# Antibody Fv designs against ADP-ribosyl-(dinitrogen reductase) hydrolase from a Halothiobacillaceae bacterium

Target sequence: MELLISQRIKEKLLAKTPPVHEDEIAQCFANRSGKFLIDLRAEHQTDPATRWFIAETNAGRQLKVIFVPTEDGIRIKSAYDPEPAAVRLYYDKAFN

Starting Fv, numbered sequentially along each chain: VH: QVQLQESGPELVKPGASVKISCKASGYDFFGYSISWVKQSNGKSLEWIGIIRPYIGRSNYNQKFKGKATLTVDQASSTAYMQLNSLTSEDSAVYYCVRTTPKTVSFDYWGQGTTLTVSS VL: DIVLTQSPSSIYASLGERVTLTCKASQDIRNLLNWFQQKPGKSPKTLIYRASNLFDGVPSRFSGGGSGQDYSLTISSLEFEDIGIYYCLQVYQYPSTFGGGTRLEIK

Predicted complex (target, then binder):
């Protein structure tokens, strides 16, 4: 699985407080236990559809990761520390 | 004001079990994890493990697997640690501490629970 | 497990003196280091998170620094209430681990 992160996205990720590093995103994919959810809030759905999930890094940092699957890999759109409401929503919807 | 209130001191015999509670107040219990720390001889500190109220999952220091069991009750905003098969080496002060998932830091500590295991 | 080595084990210093404590990690911990103070018979009080950020209510005479494997805590002007034991803690990976502590006393 290859993560595709544009320079613009890398800069936005490192500008966060605390910064979000590429290896933290990879750890979140590796540590994921819930489903990927589709972003149904987009005014016009993308093709392919934007997906998201919440997982922890190896240090226990909780991140919401937003991505688009492509033939060449996984394109990262964003990753950030989620608000508690988003965490509640994820665990309500993404677990059996 | 964030507060973690632990249960009172315990004096127990070898081989027994004990369950220490940590009642949280002043914040959204769902949004933060609870770690447990053992302090021996007033100085040596060891991380026992962490539990996440939002999913009820724990990670343990390998040293404490089988010794400690971490649970939570979201309705009462209380975390629990059960210690089994107690020996004199388990005599220590046990702290619960809130762990922030954003900065990954230990920010607010309970007052500590003194456990004495003696025959 | 990541080993944190604190030095010195004890400091005896005068009021108003600048005091520096060190914490060396056995590997890079990417600034995921906490400092806390413990007074005798009391629970720990967190001073610093992410190596250099002061926790709310901590006096500005405290500062943290360093990166990679080498970290420090500085008290710019020692006060009587600063007596106690200071610990570092890494939160970079499980299991979280503590330094052995530095005992600070006023002479």
């Amino acid at each position: 699985m290859e993560l595709l992160i544009s320079q613009r996205i890398k800069e936005k990720l490192l500008a966060k407080t605390p910064p979000v590093h590429e290896d933290e995103i990879a750890q979140c994919f590796a540590n994921r236990s819930g489903k990927f959810l589709i972003d149904l809030r987009a005014e016009h759905q993308t093709d392919p559809a934007t997906r998201w999930f919440i997982a922890e890094t190896n240090a226990g940092r909780q991140l919401k990761v937003i991505f688009v699957p492509t033939e060449d890999g996984i394109r990262i759109k964003s990753a950030y520390d989620p608000e508690p409401a988003a965490v509640r929503l994820y665990y309500d919807k993404a677990f059996n | 004001q964030v507060q973690l209130q632990e249960s009172g001191p315990e004096l127990v015999k070898p081989g027994a079990s004990v369950k220490i509670s940590c009642k949280a107040s002043g914040y959204d219990f769902f949004g933060y994890s609870i770690s447990w720390v053992k302090q021996s001889n007033g100085k040596s500190l060891e991380w026992i493990g962490i539990i996440r109220p939002y999913i009820g999952r724990s990670n343990y220091n390998q040293k404490f697997k089988g010794k400690a069991t971490l649970t939570v009750d979201q309705a009462s905003s209380t975390a629990y640690m059960q210690l089994n098969s107690l020996t004199s080496e388990d005599s220590a002060v046990y702290y619960c501490v809130r762990t922030t998932p954003k900065t990954v830091s230990f920010d607010y500590w309970g007052q500590g629970t003194t456990l004495t295991v003696s025959s | 497990d990541i080993v944190l080595t604190q030095s010195p084990s004890s400091i005896y210093a005068s009021l108003g003196e600048r005091v520096t404590l060190t914490c060396k990690a056995s590997q890079d911990i990417r600034n995921l280091l906490n400092w806390f103070q413990q007074k005798p018979g009391k629970s720990p009080k967190t001073l610093i998170y992410r190596a250099s950020n002061l926790f709310d209510g901590v006096p500005s005479r405290f500062s943290g620094g360093g990166s990679g494997q080498d970290y420090s805590l500085t008290i710019s002007s020692l006060e009587f209430e600063d007596i106690g034991i200071y610990y570092c803690l890494q939160v970079y990976q499980y299991p979280s681990t503590f330094g052995g502590g530095t005992r600070l006393e006023i002479k």

All structures and outcomes here were computed, and no affinity was measured.

## Contacts with the target's helices and strands

The first design carried heavy Gly31→Phe, at a CDR-H1 position with no stable target contact. Predicted affinity improved, and this became the best design so far. Phe31 packed against target Pro84 and Val87, probably covering nonpolar helix surface that glycine could not reach.

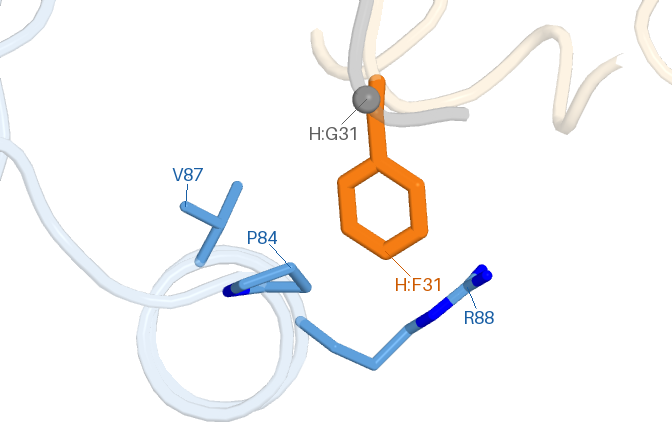
Heavy Gly31→Phe, with the old residue in gray, the new in orange, and target Pro84, Val87 and Arg88 in blue. Only one of the repeated predictions is pictured each time, with dashes for its possible hydrogen bonds; only those that persist from model to model count as bonds in the text.

Heavy Pro101→Ser replaced a CDR-H3 residue whose backbone hydrogen-bonded to that of target Gln62. The modelled binder held the target less firmly, and proline was kept. Ser101 still bonded to and touched Gln62, and heavy Tyr54 gained a hydrogen bond to it, but heavy Lys102 lost target Pro18. Proline's rigid ring may have held the loop in a suitable shape.

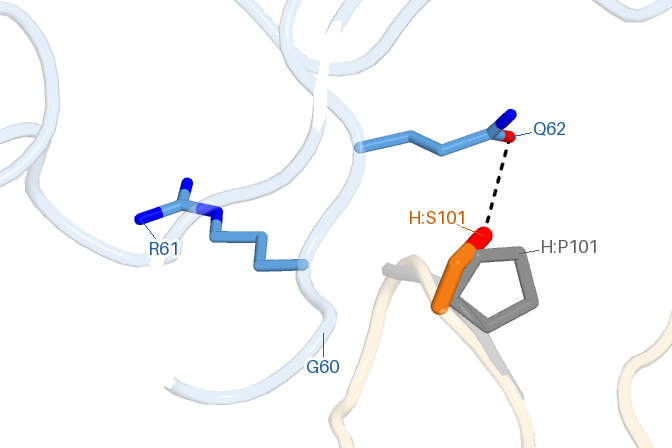
Heavy Pro101→Ser with target Gly60, Arg61 and Gln62.

Light Arg30→Asn changed a CDR-L1 residue that lay against target His21 and formed a salt bridge with target Asp23. The prediction was a large loss in affinity, so arginine stayed. Asn30 made no lasting contact, and light Tyr94 came away from target Asn58 and Ala59. The short, neutral amide could not replace the charge pair, which probably anchored this side of the Fv.

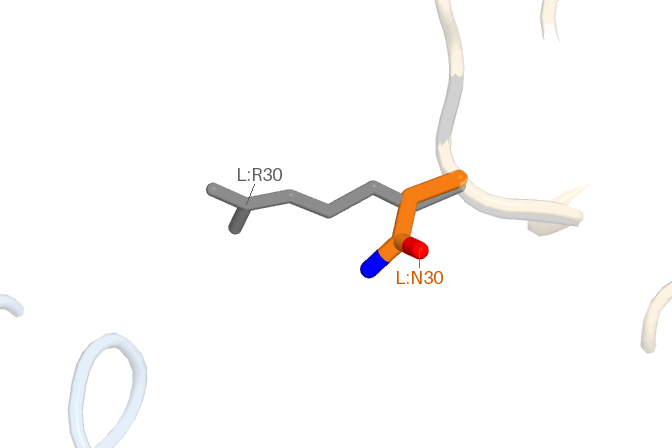
Light Arg30→Asn, with the old binder overlaid on the new pose and no target residue near enough to draw.

Heavy Phe30→Thr removed a CDR-H1 ring resting on target Arg88 and Tyr91. Computed affinity was compromised, and the mutation was dropped. Thr30 had no consistent contact, while heavy Tyr54 switched its hydrogen bond from target Glu56 to Asp92. Threonine was probably too small to span this face of the helix.

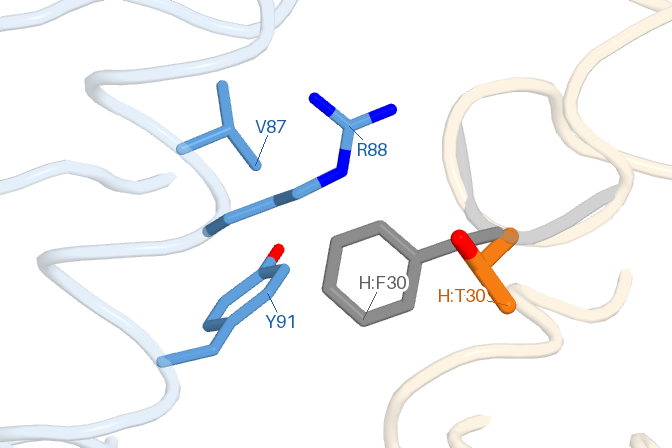
Heavy Phe30→Thr with target Val87, Arg88 and Tyr91.

Heavy Ile55→Asn put a polar side chain in CDR-H2 where isoleucine touched target Tyr91 and Phe95. The binder was predicted to hold about as firmly, and isoleucine was retained. Asn55 kept only Tyr91, while heavy Tyr54 gained packing against target Glu56. The Phe95 contact was perhaps minor or compensated.

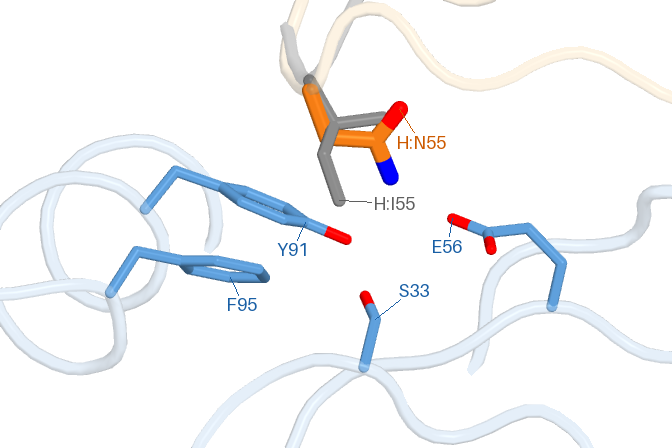
Heavy Ile55→Asn with target Ser33, Glu56, Tyr91 and Phe95.

## CDR-L3 and the target's Asn58–Ala59 loop

Light Gln93→Trp enlarged a residue that only grazed target Asn58 and Ala59. The model indicated a loss in affinity, and glutamine stayed. Trp93 merely brushed those residues and target Gln27, so the indole added bulk without firm packing. The contacts did not otherwise explain the loss.

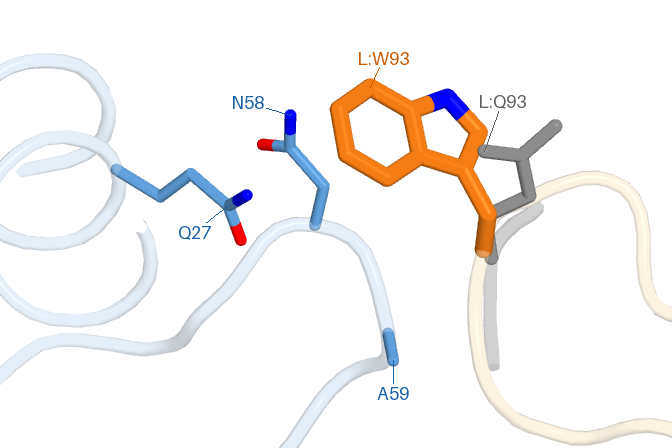
Light Gln93→Trp with target Gln27, Asn58 and Ala59.

Light Tyr94→Val shortened a side chain packed against target Asn58 and Ala59. Predicted affinity was essentially unaltered, and tyrosine was kept. Val94 made only glancing contact, but heavy Arg57, Asn59 and Lys102 gained hydrogen bonds to the backbones of target Asn31, Asn58 and Thr17, respectively. These may have offset the lost packing.

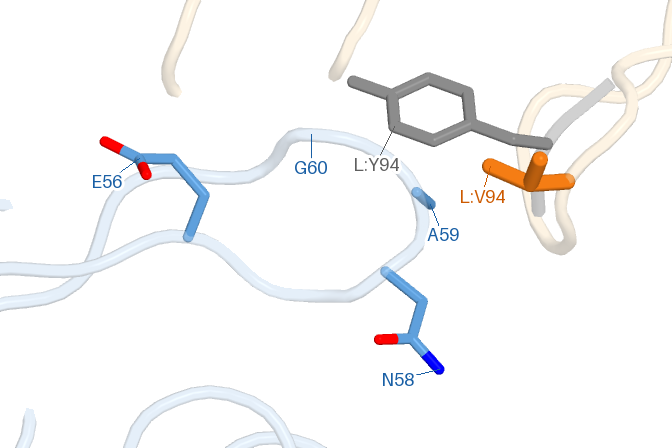
Light Tyr94→Val with target Glu56, Asn58, Ala59 and Gly60.

Light Ser96→Tyr replaced a small residue that did not reliably reach the target. The modelled binder held more firmly and became the best design so far. Tyr96 hydrogen-bonded to the backbone of target Ala59. Its length probably carried a hydroxyl across a gap that serine could not bridge.

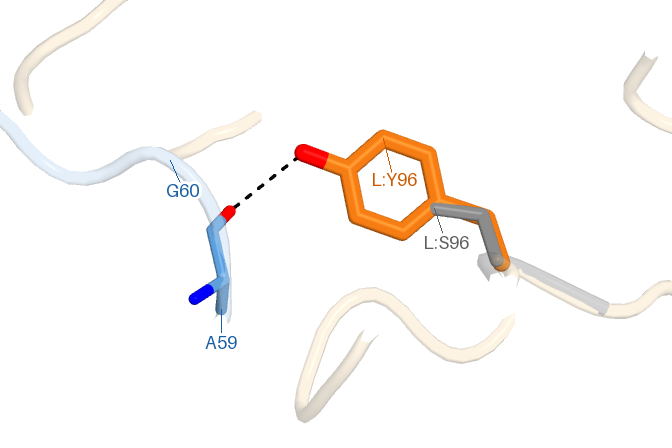
Light Ser96→Tyr with target Ala59 and Gly60.

## CDR-H2, CDR-H3 and their surroundings

Heavy Arg57→Lys exchanged positive side chains at a CDR-H2 position that skimmed target Ser33. The prediction showed no real difference in affinity, and the design was set aside. Lys57 was equally peripheral, which probably explained the tolerance, although light Tyr96 gained packing against target Ala59.

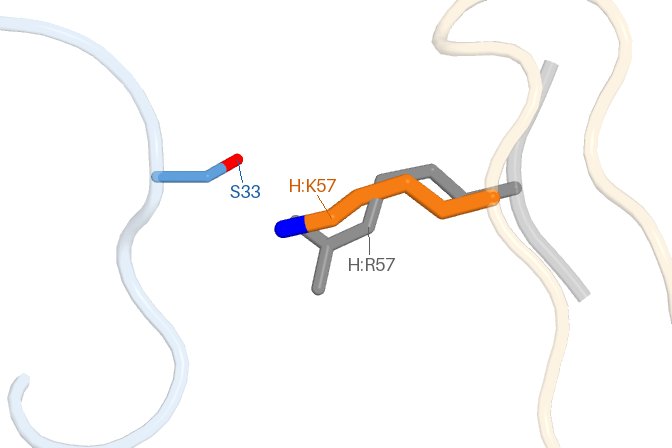
Heavy Arg57→Lys with target Ser33.

Heavy Thr103→Tyr introduced a ring where CDR-H3 made faint contact with target Pro18. Computed affinity was about the same, so threonine remained. Tyr103 did pack against Pro18, a common aromatic–proline pairing, but this contact apparently added little.

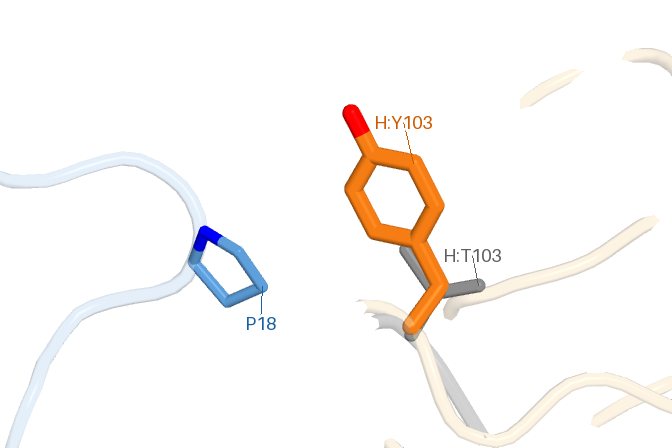
Heavy Thr103→Tyr with target Pro18.

The next design combined heavy Ser33→Ala/Tyr54→Trp/Arg57→Lys. Ser33 had no regular target contact, Tyr54 hydrogen-bonded to target Glu56 and lay against target Tyr91, and Arg57 grazed target Ser33. The binder was predicted to hold more firmly, and all three mutations entered the best design so far.

Trp54 preserved the tyrosine's contacts and also packed against Glu56. Heavy Ala33 and Lys57 gained nothing, and heavy Lys102 lost target Pro18. The indole offered a plausible explanation, since it combines a broad ring with a hydrogen-bond donor. Lys57 alone had been neutral, but the effects of Trp54 and Ala33 were not separated.

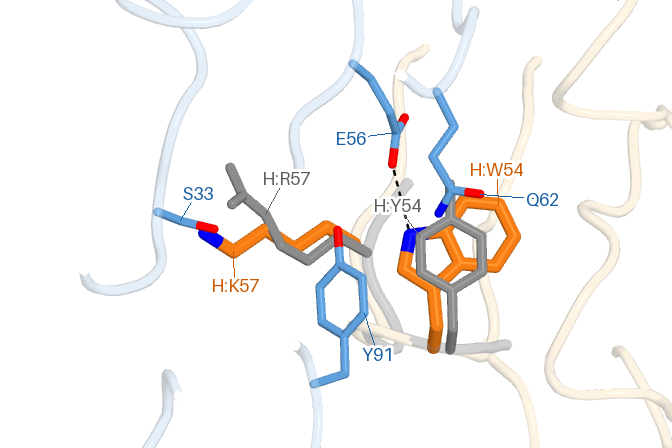
Heavy Tyr54→Trp/Arg57→Lys with target Ser33, Glu56, Gln62 and Tyr91.

Heavy Thr100→Asp added a negative charge at a CDR-H3 position lacking stable target contact. The model suggested no real change in affinity, and the mutation was not adopted. Asp100 also stayed clear of the target, presumably leaving its charge with little influence.

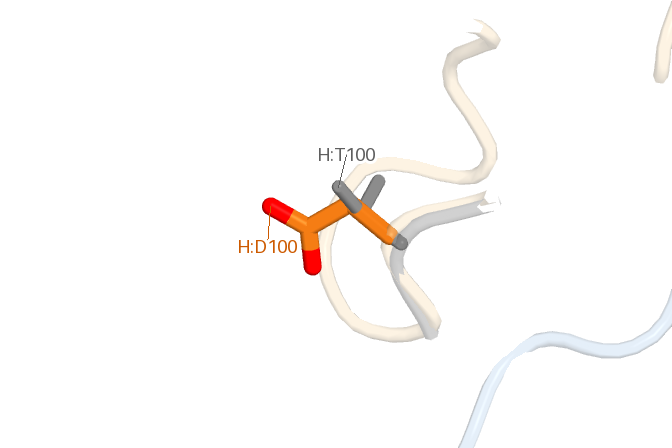
Heavy Thr100→Asp, with no target residue near enough to draw.

Heavy Trp54→Phe replaced the indole that hydrogen-bonded to target Glu56 and packed against both it and Tyr91. Predicted affinity was severely compromised, and tryptophan stayed. Phe54 retained only Tyr91. Heavy Ile55 lost target Phe95, although heavy Lys102 regained target Pro18. Tyrosine and tryptophan can both donate a hydrogen bond to a carboxylate whereas phenylalanine cannot, so an aromatic ring alone appeared insufficient.

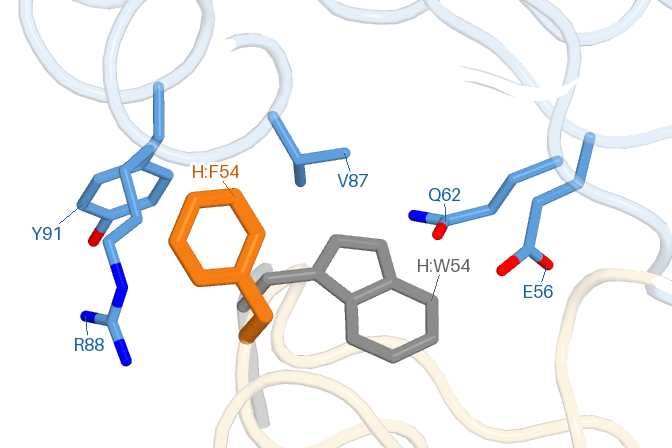
Heavy Trp54→Phe with target Glu56, Gln62, Val87, Arg88 and Tyr91.

## CDR-L3 and CDR-H2 around target Glu56–Gly60

Light Gln93→Trp was tested again on the updated Fv, where glutamine still only grazed target Asn58 and Ala59. The modelled binder held about as firmly, and glutamine was retained. Trp93 now packed against Asn58, and light Tyr94 gained a backbone-to-backbone hydrogen bond with that residue, but heavy Pro101 lost its packing against target Gln62. These shifts may have cancelled out. The mutation's effect seemed to depend on its background, though it helped in neither.

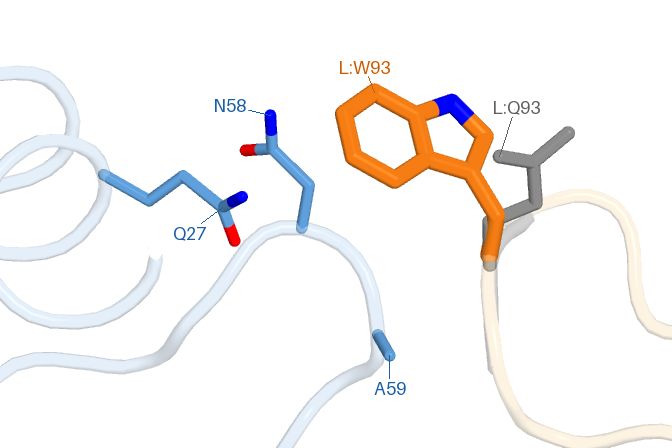
Light Gln93→Trp with target Gln27, Asn58 and Ala59.

Another design combined heavy Trp54→Asp/Ile55→His with light Tyr94→Ala. Trp54 had engaged target Glu56 and Tyr91, and Ile55 had touched target Tyr91 and Phe95. Tyr94 had packed against target Asn58 and Ala59 and hydrogen-bonded to the backbone of target Gly60. The prediction was a loss in affinity, and none of these mutations was kept.

Asp54 touched Tyr91 and bonded to target Gln62, but placed a negative charge beside Glu56. His55 took over hydrogen bonding to Glu56 and kept Tyr91 but not Phe95, while Ala94 only brushed Asn58. Heavy Phe30 gained target Val87, and heavy Lys102 gained target Thr17 and Pro18. Charge repulsion and reduced packing may have outweighed these gains, but no single mutation could be held responsible.

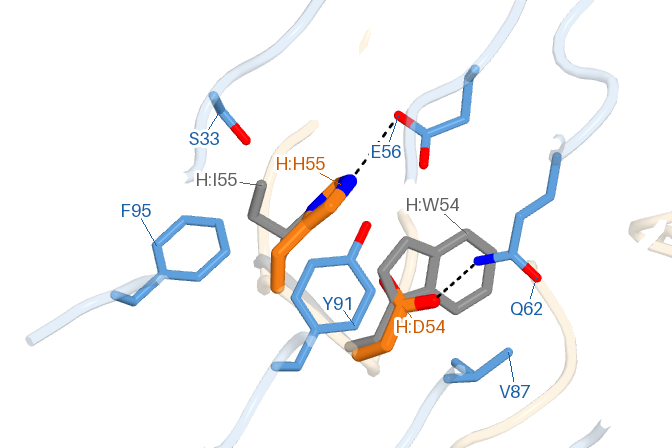
Heavy Trp54→Asp/Ile55→His with target Ser33, Glu56, Gln62, Val87, Tyr91 and Phe95.

## The interface as a whole

The best design overall carried heavy Gly31→Phe/Ser33→Ala/Tyr54→Trp/Arg57→Lys and light Ser96→Tyr. It was predicted to bind far better than the starting Fv, with a confidently modelled interface.

Final sequence: VH: QVQLQESGPELVKPGASVKISCKASGYDFFFYAISWVKQSNGKSLEWIGIIRPWIGKSNYNQKFKGKATLTVDQASSTAYMQLNSLTSEDSAVYYCVRTTPKTVSFDYWGQGTTLTVSS VL: DIVLTQSPSSIYASLGERVTLTCKASQDIRNLLNWFQQKPGKSPKTLIYRASNLFDGVPSRFSGGGSGQDYSLTISSLEFEDIGIYYCLQVYQYPYTFGGGTRLEIK

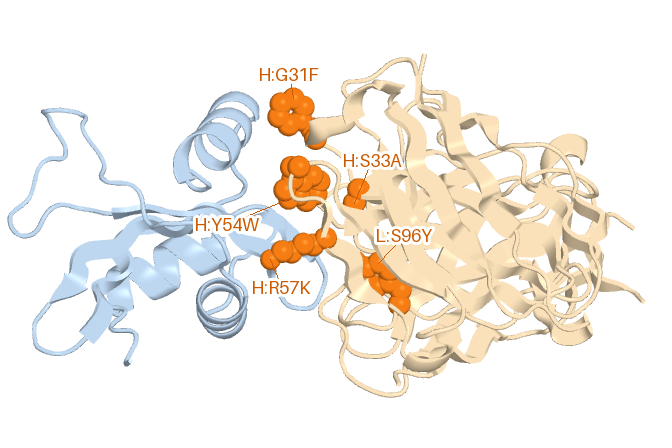
The final complex, with the target in pale blue, the binder in pale orange and side chains that differ from the start as orange spheres.

The predictions favored aromatic rings at heavy 30 and 31 against the target helix bearing Pro84, Val87 and Arg88. At heavy 54 they favored a ring able to donate a hydrogen bond to target Glu56 while packing against Tyr91, with tryptophan in the best design. They also favored light Arg30 paired with target Asp23, light Tyr96 reaching the backbone of target Ala59, and heavy Pro101 beside target Gln62. Salt bridges from heavy Asp28 to target Arg88 and from heavy Arg52 to target Glu56 appeared in both the starting and final models, but neither was tested by mutation.

Heavy 55, 57, 100 and 103 and light 94 tolerated the single mutations tried, without predicted benefit. The predictions argued most strongly against losing the long, positive side chain at light 30 or the hydrogen-bond donor at heavy 54. They also disfavored shrinking heavy Phe30, replacing heavy Pro101 with serine and, less certainly, adding bulk at light 93 or placing an acidic side chain beside target Glu56.